# Design review: an antibody Fv against a Bacillales inner-membrane translocator

A loop lysine flanked by two glutamates is the most distinctive residue of this site on an inner-membrane translocator from Bacillales. The target sequence may represent a single domain of the protein. No experiments stand behind the structures or binding outcomes here; all are predictions.

Target sequence: MNEQAKKVYMEKDRYILENNIKPLITEDLIEEHRLNPVGKHSMELDLVLNFLRRNHEVIEGKDLIICTKPHQEWCLGQHPGKRGVPYIVFEKESFGTREEAEHALFLKRLRKHGLID

Starting Fv: VH: EVQLVESGGGLVQPGGSLRLSCAASGFTFSSYYMNWVRQAPGKGLEWVGEILTRSSSYTTHYAESVKGRFTISRDDSKNSLYLQMNSLKTEDTAVYYCARSPTDYKQNLEHNEGLDPWGQGTTVTVSS VL: DIVMTQTPLSLSVTPGQPASISCKSSQSLQEYYSYFTLNWVLQKPGQSPQRLIYEISNRASGVPDRFSGSGSGTDFTLKISRVEAEDVGVYYCMQDRKKNTFGQGTKLEIK

Predicted structure:
Amino acid sequence: MNEQAKKVYMEKDRYILENNIKPLITEDLIEEHRLNPVGKHSMELDLVLNFLRRNHEVIEGKDLIICTKPHQEWCLGQHPGKRGVPYIVFEKESFGTREEAEHALFLKRLRKHGLID
Amino acid sequence: EVQLVESGGGLVQPGGSLRLSCAASGFTFSSYYMNWVRQAPGKGLEWVGEILTRSSSYTTHYAESVKGRFTISRDDSKNSLYLQMNSLKTEDTAVYYCARSPTDYKQNLEHNEGLDPWGQGTTVTVSS
Amino acid sequence: DIVMTQTPLSLSVTPGQPASISCKSSQSLQEYYSYFTLNWVLQKPGQSPQRLIYEISNRASGVPDRFSGSGSGTDFTLKISRVEAEDVGVYYCMQDRKKNTFGQGTKLEIK
């Protein structure tokens, strides 16, 4: 992808973020995800999740969930962006269920996009 | 200027309760992990606990010596960190500091950079 | 929990001479990628603690270059190339990989 195409792509994503996604971010939407991170979602929450998943394809610094103890512990982590290098595990960001980790990941992605503090 | 100011220390009897506050200014409080660290008279530093950010679901961790008795909370709208201390013991007598964990996203990677800054501390004395 | 063990617990140093403080962790502080979780804190007499070195070897703002940190895995070292009178205080290593735990401290004195 050439530099001009990348610039146009980034400008379109920023427009979508500011005009289509940001207005959907309410306390009610965040609470909906907290209560049901992996189930059926409202149209509004699905739109936000689909936007965040699409930006998931930036390789370096990609946030993800790592199971550190089967059935017991799930941590947030990051992809280092280099082939053959292990994922980074943030052991302070640990959760007892996959659902709790999914909500934490959602919040971290919102924060990285400036959608919450 | 980045500043942390602890308050709420005092004299309390064993078995009692006390609530400490830490007021933050000069930085975006909601973006940083926060810590309580204590120092008993004539002794070294002992980490008490931490509270993470909203994006980490406000996860808390505690030293074993205080787990079940102390609760850390924060109010991001008030730039304030709290330590609720219950079932106090004489060995909890110490100066209590709040401290910030600076976090940085160098090359889109999250880094923890120790504890900076530290407050001036507030003294808790647990005595009959 | 990760236990941090410092040696020595006390140092008495002639001004101008070097000093070295060892810190050992009960578990590796090396992460999956070049991720460093060992820090040094200085508490000068009558003062609050202050950050000295973070991520093994990075000096905090205003820390003179006579201070250096090194190490990996479970073994870490703080060195002062030439001790000065203002360096007196207690030096703590601290890990922030999982929870935050301090070493016992090393008291540095002049003479």

Binder residues carry H: for the heavy chain or L: for the light chain, and target residues have no prefix. Numbering is sequential along each chain. Each variant is built on the baseline, the best design so far, and compared with it.

## 1. E to H at position L:31

L:E31, in CDR-L1, has no stable contact with the target. With histidine in its place, predicted affinity shows little departure from the baseline, and the swap is not kept.

L:H31 only grazes E91, and L:Y33 loses its contact with I88. The position seems too peripheral for either side chain to matter much.

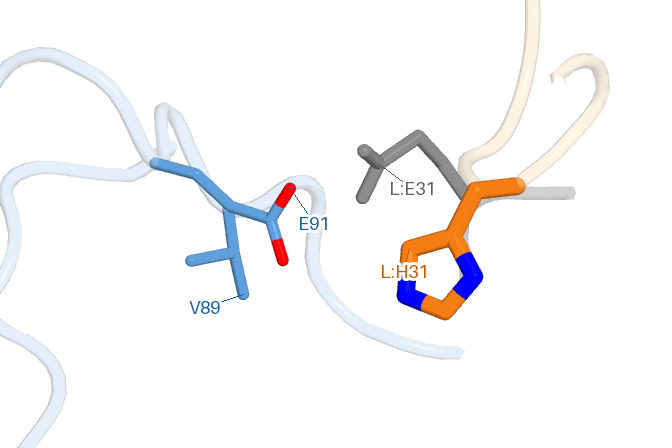
E to H at position L:31 near V89 and E91, with the old side chain gray, the new one orange and target residues blue. These views use one predicted model apiece and draw its polar contacts as dashes; only those that persist from model to model count as bonds in the text.

## 2. E to Y at position H:50, N to R at position H:108

H:E50, in CDR-H2, lies against K92 and forms a salt bridge with it. H:N108, in CDR-H3, brushes E60, G61 and Q78. The computed verdict on this pair is a loss, and the baseline stands.

The variant cannot be placed reliably on the target. Removing the charge partner of K92 is a plausible cause, but the longer, positive arginine may contribute too.

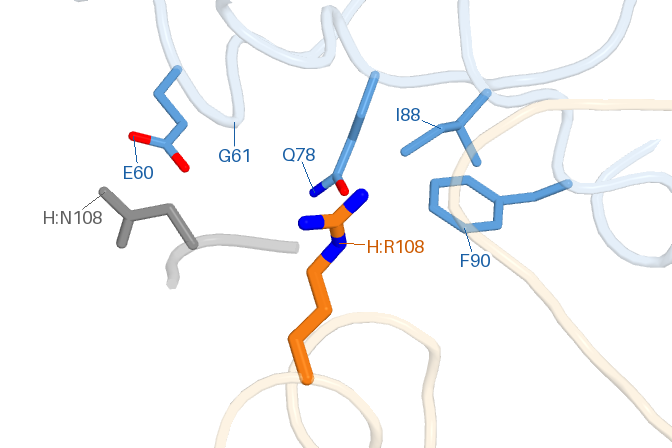
N to R at position H:108, overlaid on the baseline pose near E60, G61 and Q78.

## 3. L to D at position H:52

H:L52, in CDR-H2, rests against K92 and E93. In the aspartate variant, predicted recognition of the target is far poorer, so leucine stays.

No dependable pose emerges. Leucine can cover the hydrocarbon stems of both charged residues, whereas aspartate probably gives up that cover and brings a negative charge close to E93.

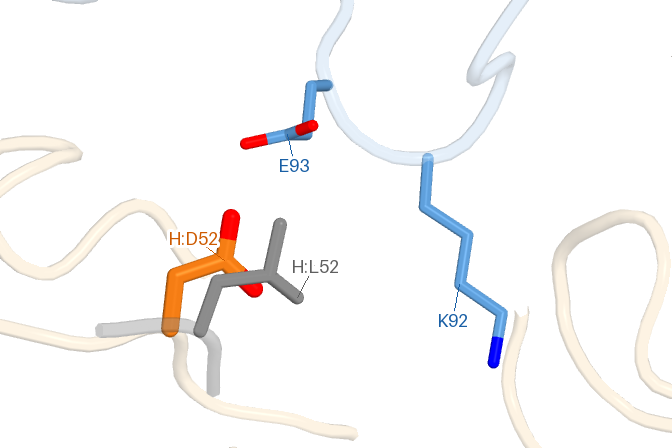
L to D at position H:52, overlaid on the baseline pose beside K92 and E93.

## 4. R to K at position H:54, S to T at position H:55

In CDR-H2, H:R54 forms a salt bridge with E27, and H:S55 sits against the helix residues L107 and R111. This variant is expected to bind more strongly than the baseline, and both swaps are carried forward.

H:K54 gives up the bridge and just reaches L107, while H:T55 retains the L107 contact. Elsewhere, H:Y33 gains a hydrogen bond to E93, H:L109 meets E60, and H:Y105 loses its hydrogen bond to R111. Threonine's extra methyl may suit the nonpolar L107, though this pair alone cannot assign the credit.

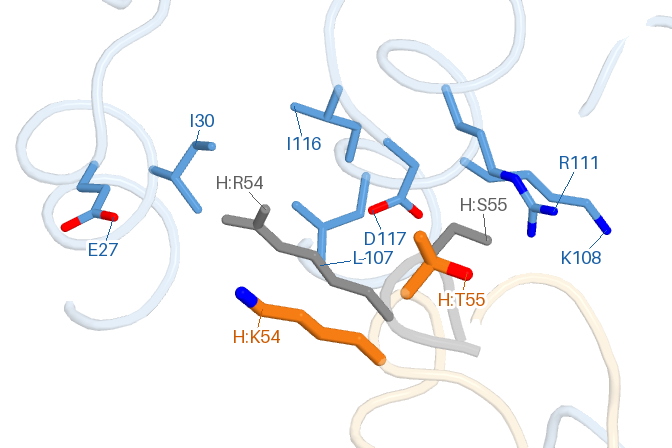
R to K at position H:54 and S to T at position H:55, with E27, L107 and R111.

## 5. E to Q at position H:50, T to Y at position H:59

H:E50 pairs with K92, while H:T59, also in CDR-H2, makes no lasting contact. Next to the baseline, this variant is predicted to bind far worse, and it is set aside.

Its pose is unresolved. Glutamine keeps roughly the shape of glutamate but lacks the charge. Both variants that remove this acid decline, which suggests that the salt bridge matters, although each carries a second swap.

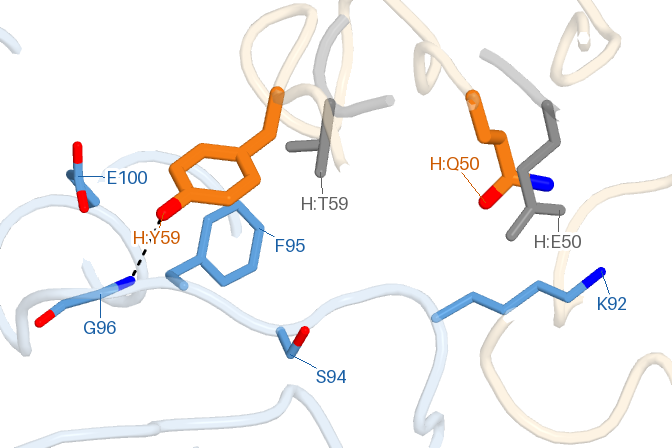
E to Q at position H:50 and T to Y at position H:59, with K92, S94 and F95.

## 6. N to E at position H:108

In the current baseline, H:N108 makes a backbone hydrogen bond to Q78. Predicted affinity declines steeply with glutamate, so asparagine remains.

There is no trustworthy pose to inspect, but repulsion from nearby E60 is one possibility. Since arginine here was also part of a weaker variant, the loop may prefer a compact, neutral residue.

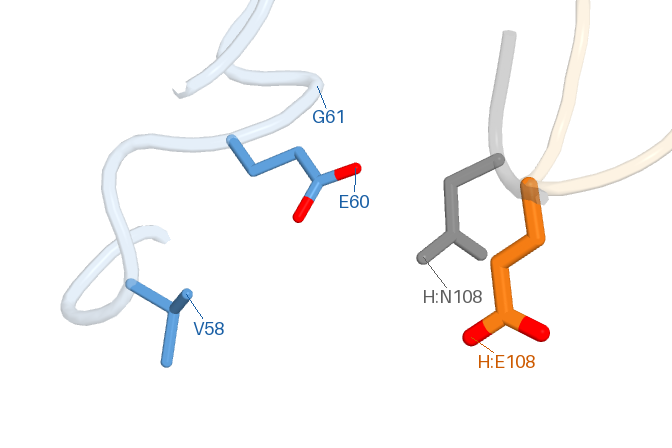
N to E at position H:108, near V58, E60 and G61.

## 7. N to Y at position H:112

H:N112, in CDR-H3, has no consistent partner on the target. The computed verdict on tyrosine is roughly neutral, and the baseline is unchanged.

H:Y112 skims E93, and a backbone hydrogen bond from L:D96 to K92 disappears. There appears to be room for the ring, but little for it to gain.

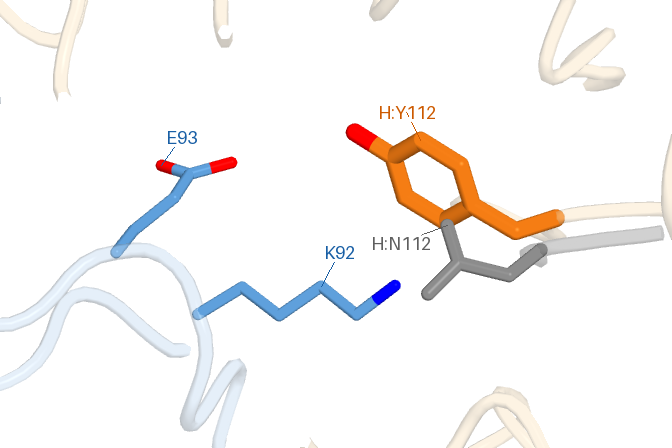
N to Y at position H:112, beside K92 and E93.

## 8. Y to L at position L:33, N to Q at position L:100

L:Y33, in CDR-L1, lies on V85 and P86, and L:N100, in CDR-L3, hydrogen-bonds to K92. In this variant, modelled recognition is much poorer, and neither swap is kept.

L:L33 holds only P86, L:Q100 loses touch with the target, and the Fv shifts. New contacts form, including a salt bridge from L:D96 to K92, but H:Y33 and H:L52 release E93, and H:T55 moves from L107 to K108. Either the lost aromatic surface or the longer amide could be responsible.

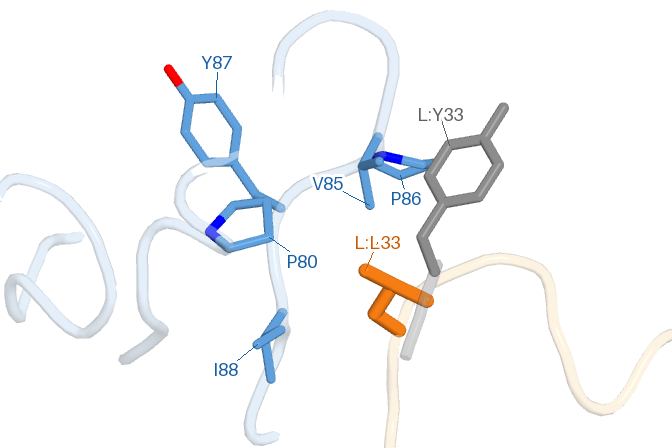
Y to L at position L:33 near P80, V85 and P86, with the baseline binder overlaid on the variant's pose.

## 9. S to T at position H:56, N to Y at position H:112

H:S56, in CDR-H2, hydrogen-bonds to E93, while H:N112 still lacks a steady partner. The variant is expected to show stronger binding, and it becomes the baseline with both swaps.

H:T56 now rests on F95 and H:Y112 on K92. H:Y33 also closes on K92 and H:L109 on Q78, while L:Y33 leaves V85. The backbone hydrogen bond to K92 passes from L:D96 to L:K99. Because the tyrosine alone is neutral in variant 7, the gain probably depends on H:T56, whose methyl offers nonpolar surface to F95. The two swaps may also cooperate.

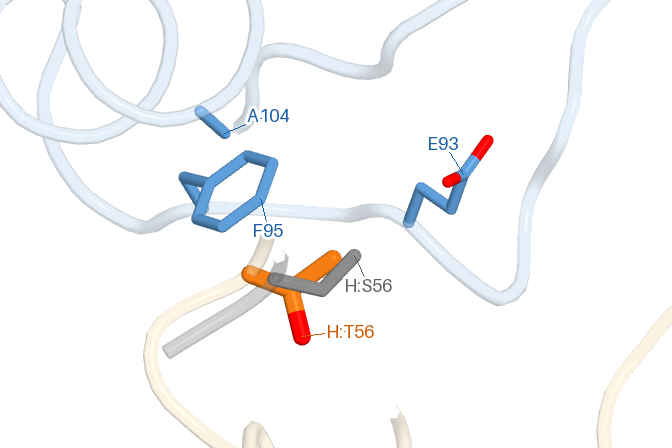
S to T at position H:56, with E93, F95 and A104.

## 10. Y to H at position H:33, T to S at position H:53

H:Y33, in CDR-H1, lies across K92 and E93 and hydrogen-bonds to the latter. H:T53, in CDR-H2, has no persistent contact. Compared with the baseline, this variant is predicted to bind much worse, and it is dropped.

H:H33 scarcely reaches E93, and H:S53 remains unengaged. The pose moves, separating H:T56 from F95 and breaking the bond from L:K99 to K92. Histidine is probably too short to stand in for tyrosine, though serine may also loosen CDR-H2.

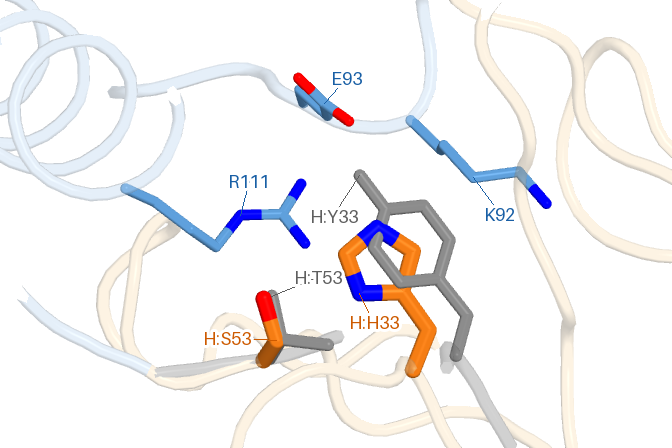
Y to H at position H:33 and T to S at position H:53, with K92, E93 and R111.

## 11. T to S at position H:55, Y to F at position H:112

H:T55 contacts L107 and H:Y112 contacts K92; the swaps remove a methyl and a hydroxyl, respectively. The computed verdict is a large loss, so the baseline holds.

H:S55 stays on L107, but H:F112 leaves K92 and only brushes F90. L:Y32 picks up I88. A wholly nonpolar ring may be ill suited to this charged neighborhood, but the pair does not separate the two effects.

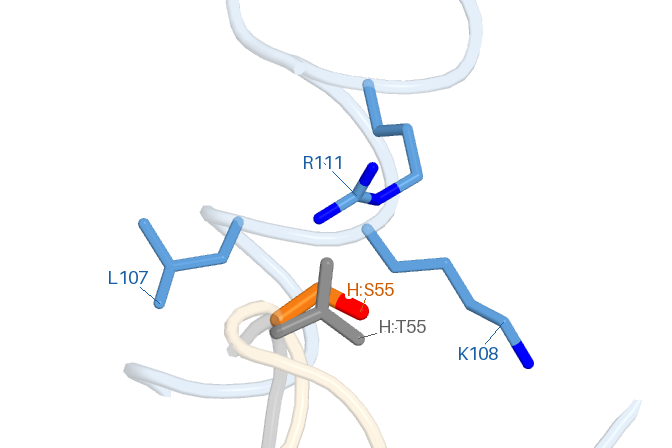
T to S at position H:55, with L107, K108 and R111.

## 12. T to S at position H:55

Here H:T55, seated on L107, is changed alone. Predicted recognition is poorer, and threonine is retained.

Serine still touches L107, and L:K98 even gains a salt bridge with E91, so the contacts do not explain the decline. Threonine's branched side chain may fill the space better or steady the loop. The larger drop in variant 11 suggests that H:F112 carries an additional cost.

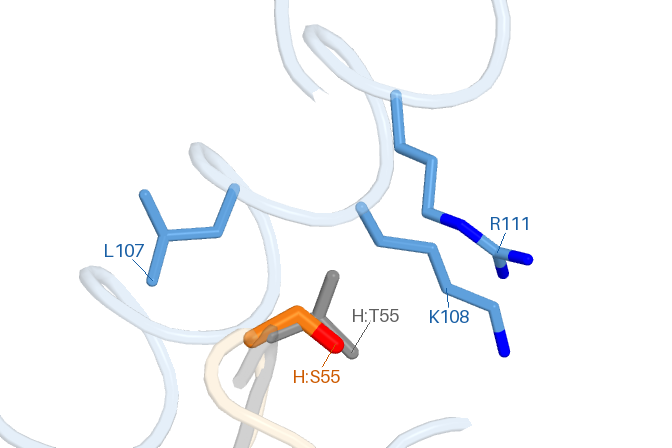
The single swap of T to S at position H:55, beside L107, K108 and R111.

## 13. Y to D at position H:33

H:Y33 covers K92 and E93 and shares a hydrogen bond with E93. The aspartate variant is expected to show far weaker binding than the baseline and is not adopted.

No reliable binding mode is found. Aspartate lacks the ring and the reach of tyrosine, and it probably repels E93. Together with variant 10, this argues for a long aromatic hydrogen-bond donor here.

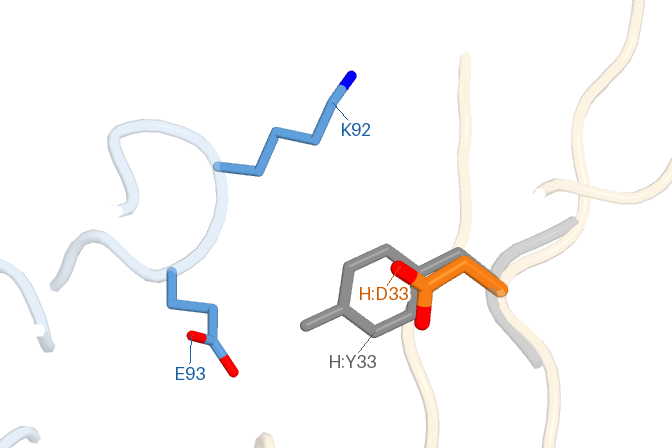
Y to D at position H:33, overlaid on the baseline pose beside K92 and E93.

## 14. K to Y at position H:54, Q to R at position H:107

H:K54 lightly touches L107, and H:Q107, in CDR-H3, has similarly faint contact with E60. Next to the baseline, the variant is modelled to bind far worse, and both swaps are discarded.

H:Y54 settles against R111, I116 and D117 and hydrogen-bonds to the D117 backbone, while H:R107 grazes F90. However, the Fv moves: H:L52 leaves E93, H:N108 and H:L109 lose Q78, and H:D104 approaches the like-charged E93. The new contacts seem to come at the expense of more useful ones, though either swap could drive the shift.

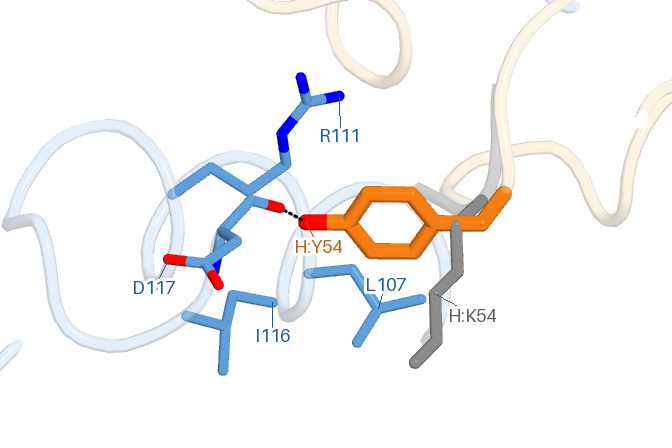
K to Y at position H:54, with L107, R111, I116 and D117.

## 15. Y to H at position H:112

H:Y112 leans on K92. With histidine, predicted affinity improves over the baseline, and the swap is kept.

H:H112 has no stable target contact. L:K98 gains a salt bridge with E91, while H:Y33 and L:K99 lose their contacts with K92, and H:L109 loses Q78. These changes do not readily explain the gain, since the same bridge appears in the weaker variant 12. A smaller polar ring may simply fit better beside the charged loop.

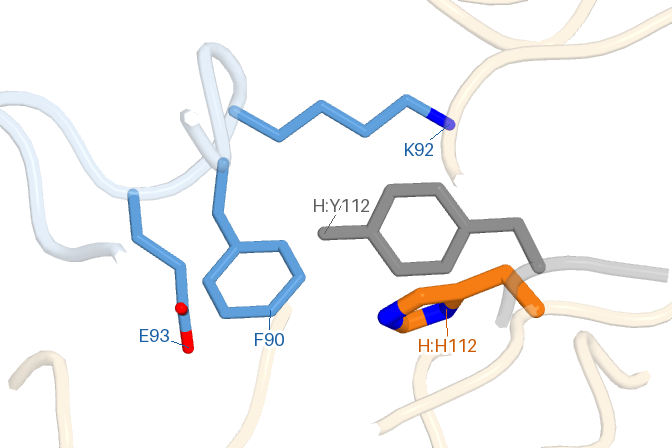
Y to H at position H:112, with F90, K92 and E93.

## The best design

Variant 15 is the best overall and is predicted to bind far better than the start, with a confidently modelled interface. It carries R to K at position H:54, S to T at positions H:55 and H:56, and N to H at position H:112.

Final Fv: VH: EVQLVESGGGLVQPGGSLRLSCAASGFTFSSYYMNWVRQAPGKGLEWVGEILTKTTSYTTHYAESVKGRFTISRDDSKNSLYLQMNSLKTEDTAVYYCARSPTDYKQNLEHHEGLDPWGQGTTVTVSS VL: DIVMTQTPLSLSVTPGQPASISCKSSQSLQEYYSYFTLNWVLQKPGQSPQRLIYEISNRASGVPDRFSGSGSGTDFTLKISRVEAEDVGVYYCMQDRKKNTFGQGTKLEIK

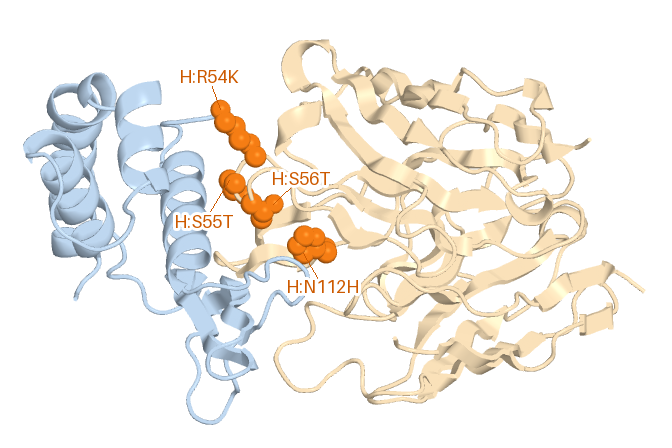
The whole final complex, with the target pale blue, the binder pale orange and side chains that differ from the start as orange spheres.

## What this target wants

At the loop of E91, K92 and E93, the predictions favor matched charges backed by nonpolar cover. K92 takes an acid at H:50 and a hydrogen bond from the short amide of L:N100, although neither position is varied alone. H:L52 covers K92 and E93, and H:Y33 hydrogen-bonds to E93. In the final model, L:R97 and L:K98 pair with E91, and H:E110 pairs with K108 on the helix, but no swap tests these bridges.

Around that core, the predictions favor small, branched side chains: threonine at H:55 against L107 and, with less direct support, at H:56 against F95. They also favor a neutral asparagine at H:108 near Q78, and histidine over the other residues tried at H:112. Tyrosine at L:33, on V85, and lysine at H:54 are supported only by paired swaps.

The clearest things to avoid, by prediction, are acids at H:33, H:52 and H:108, each of which sits near a target glutamate. Paired swaps also caution against neutralizing H:50, placing phenylalanine at H:112, or adding bulk at H:54 and H:107 together. Every variant that settles into a shifted pose is predicted to bind far worse, even when it gains contacts elsewhere.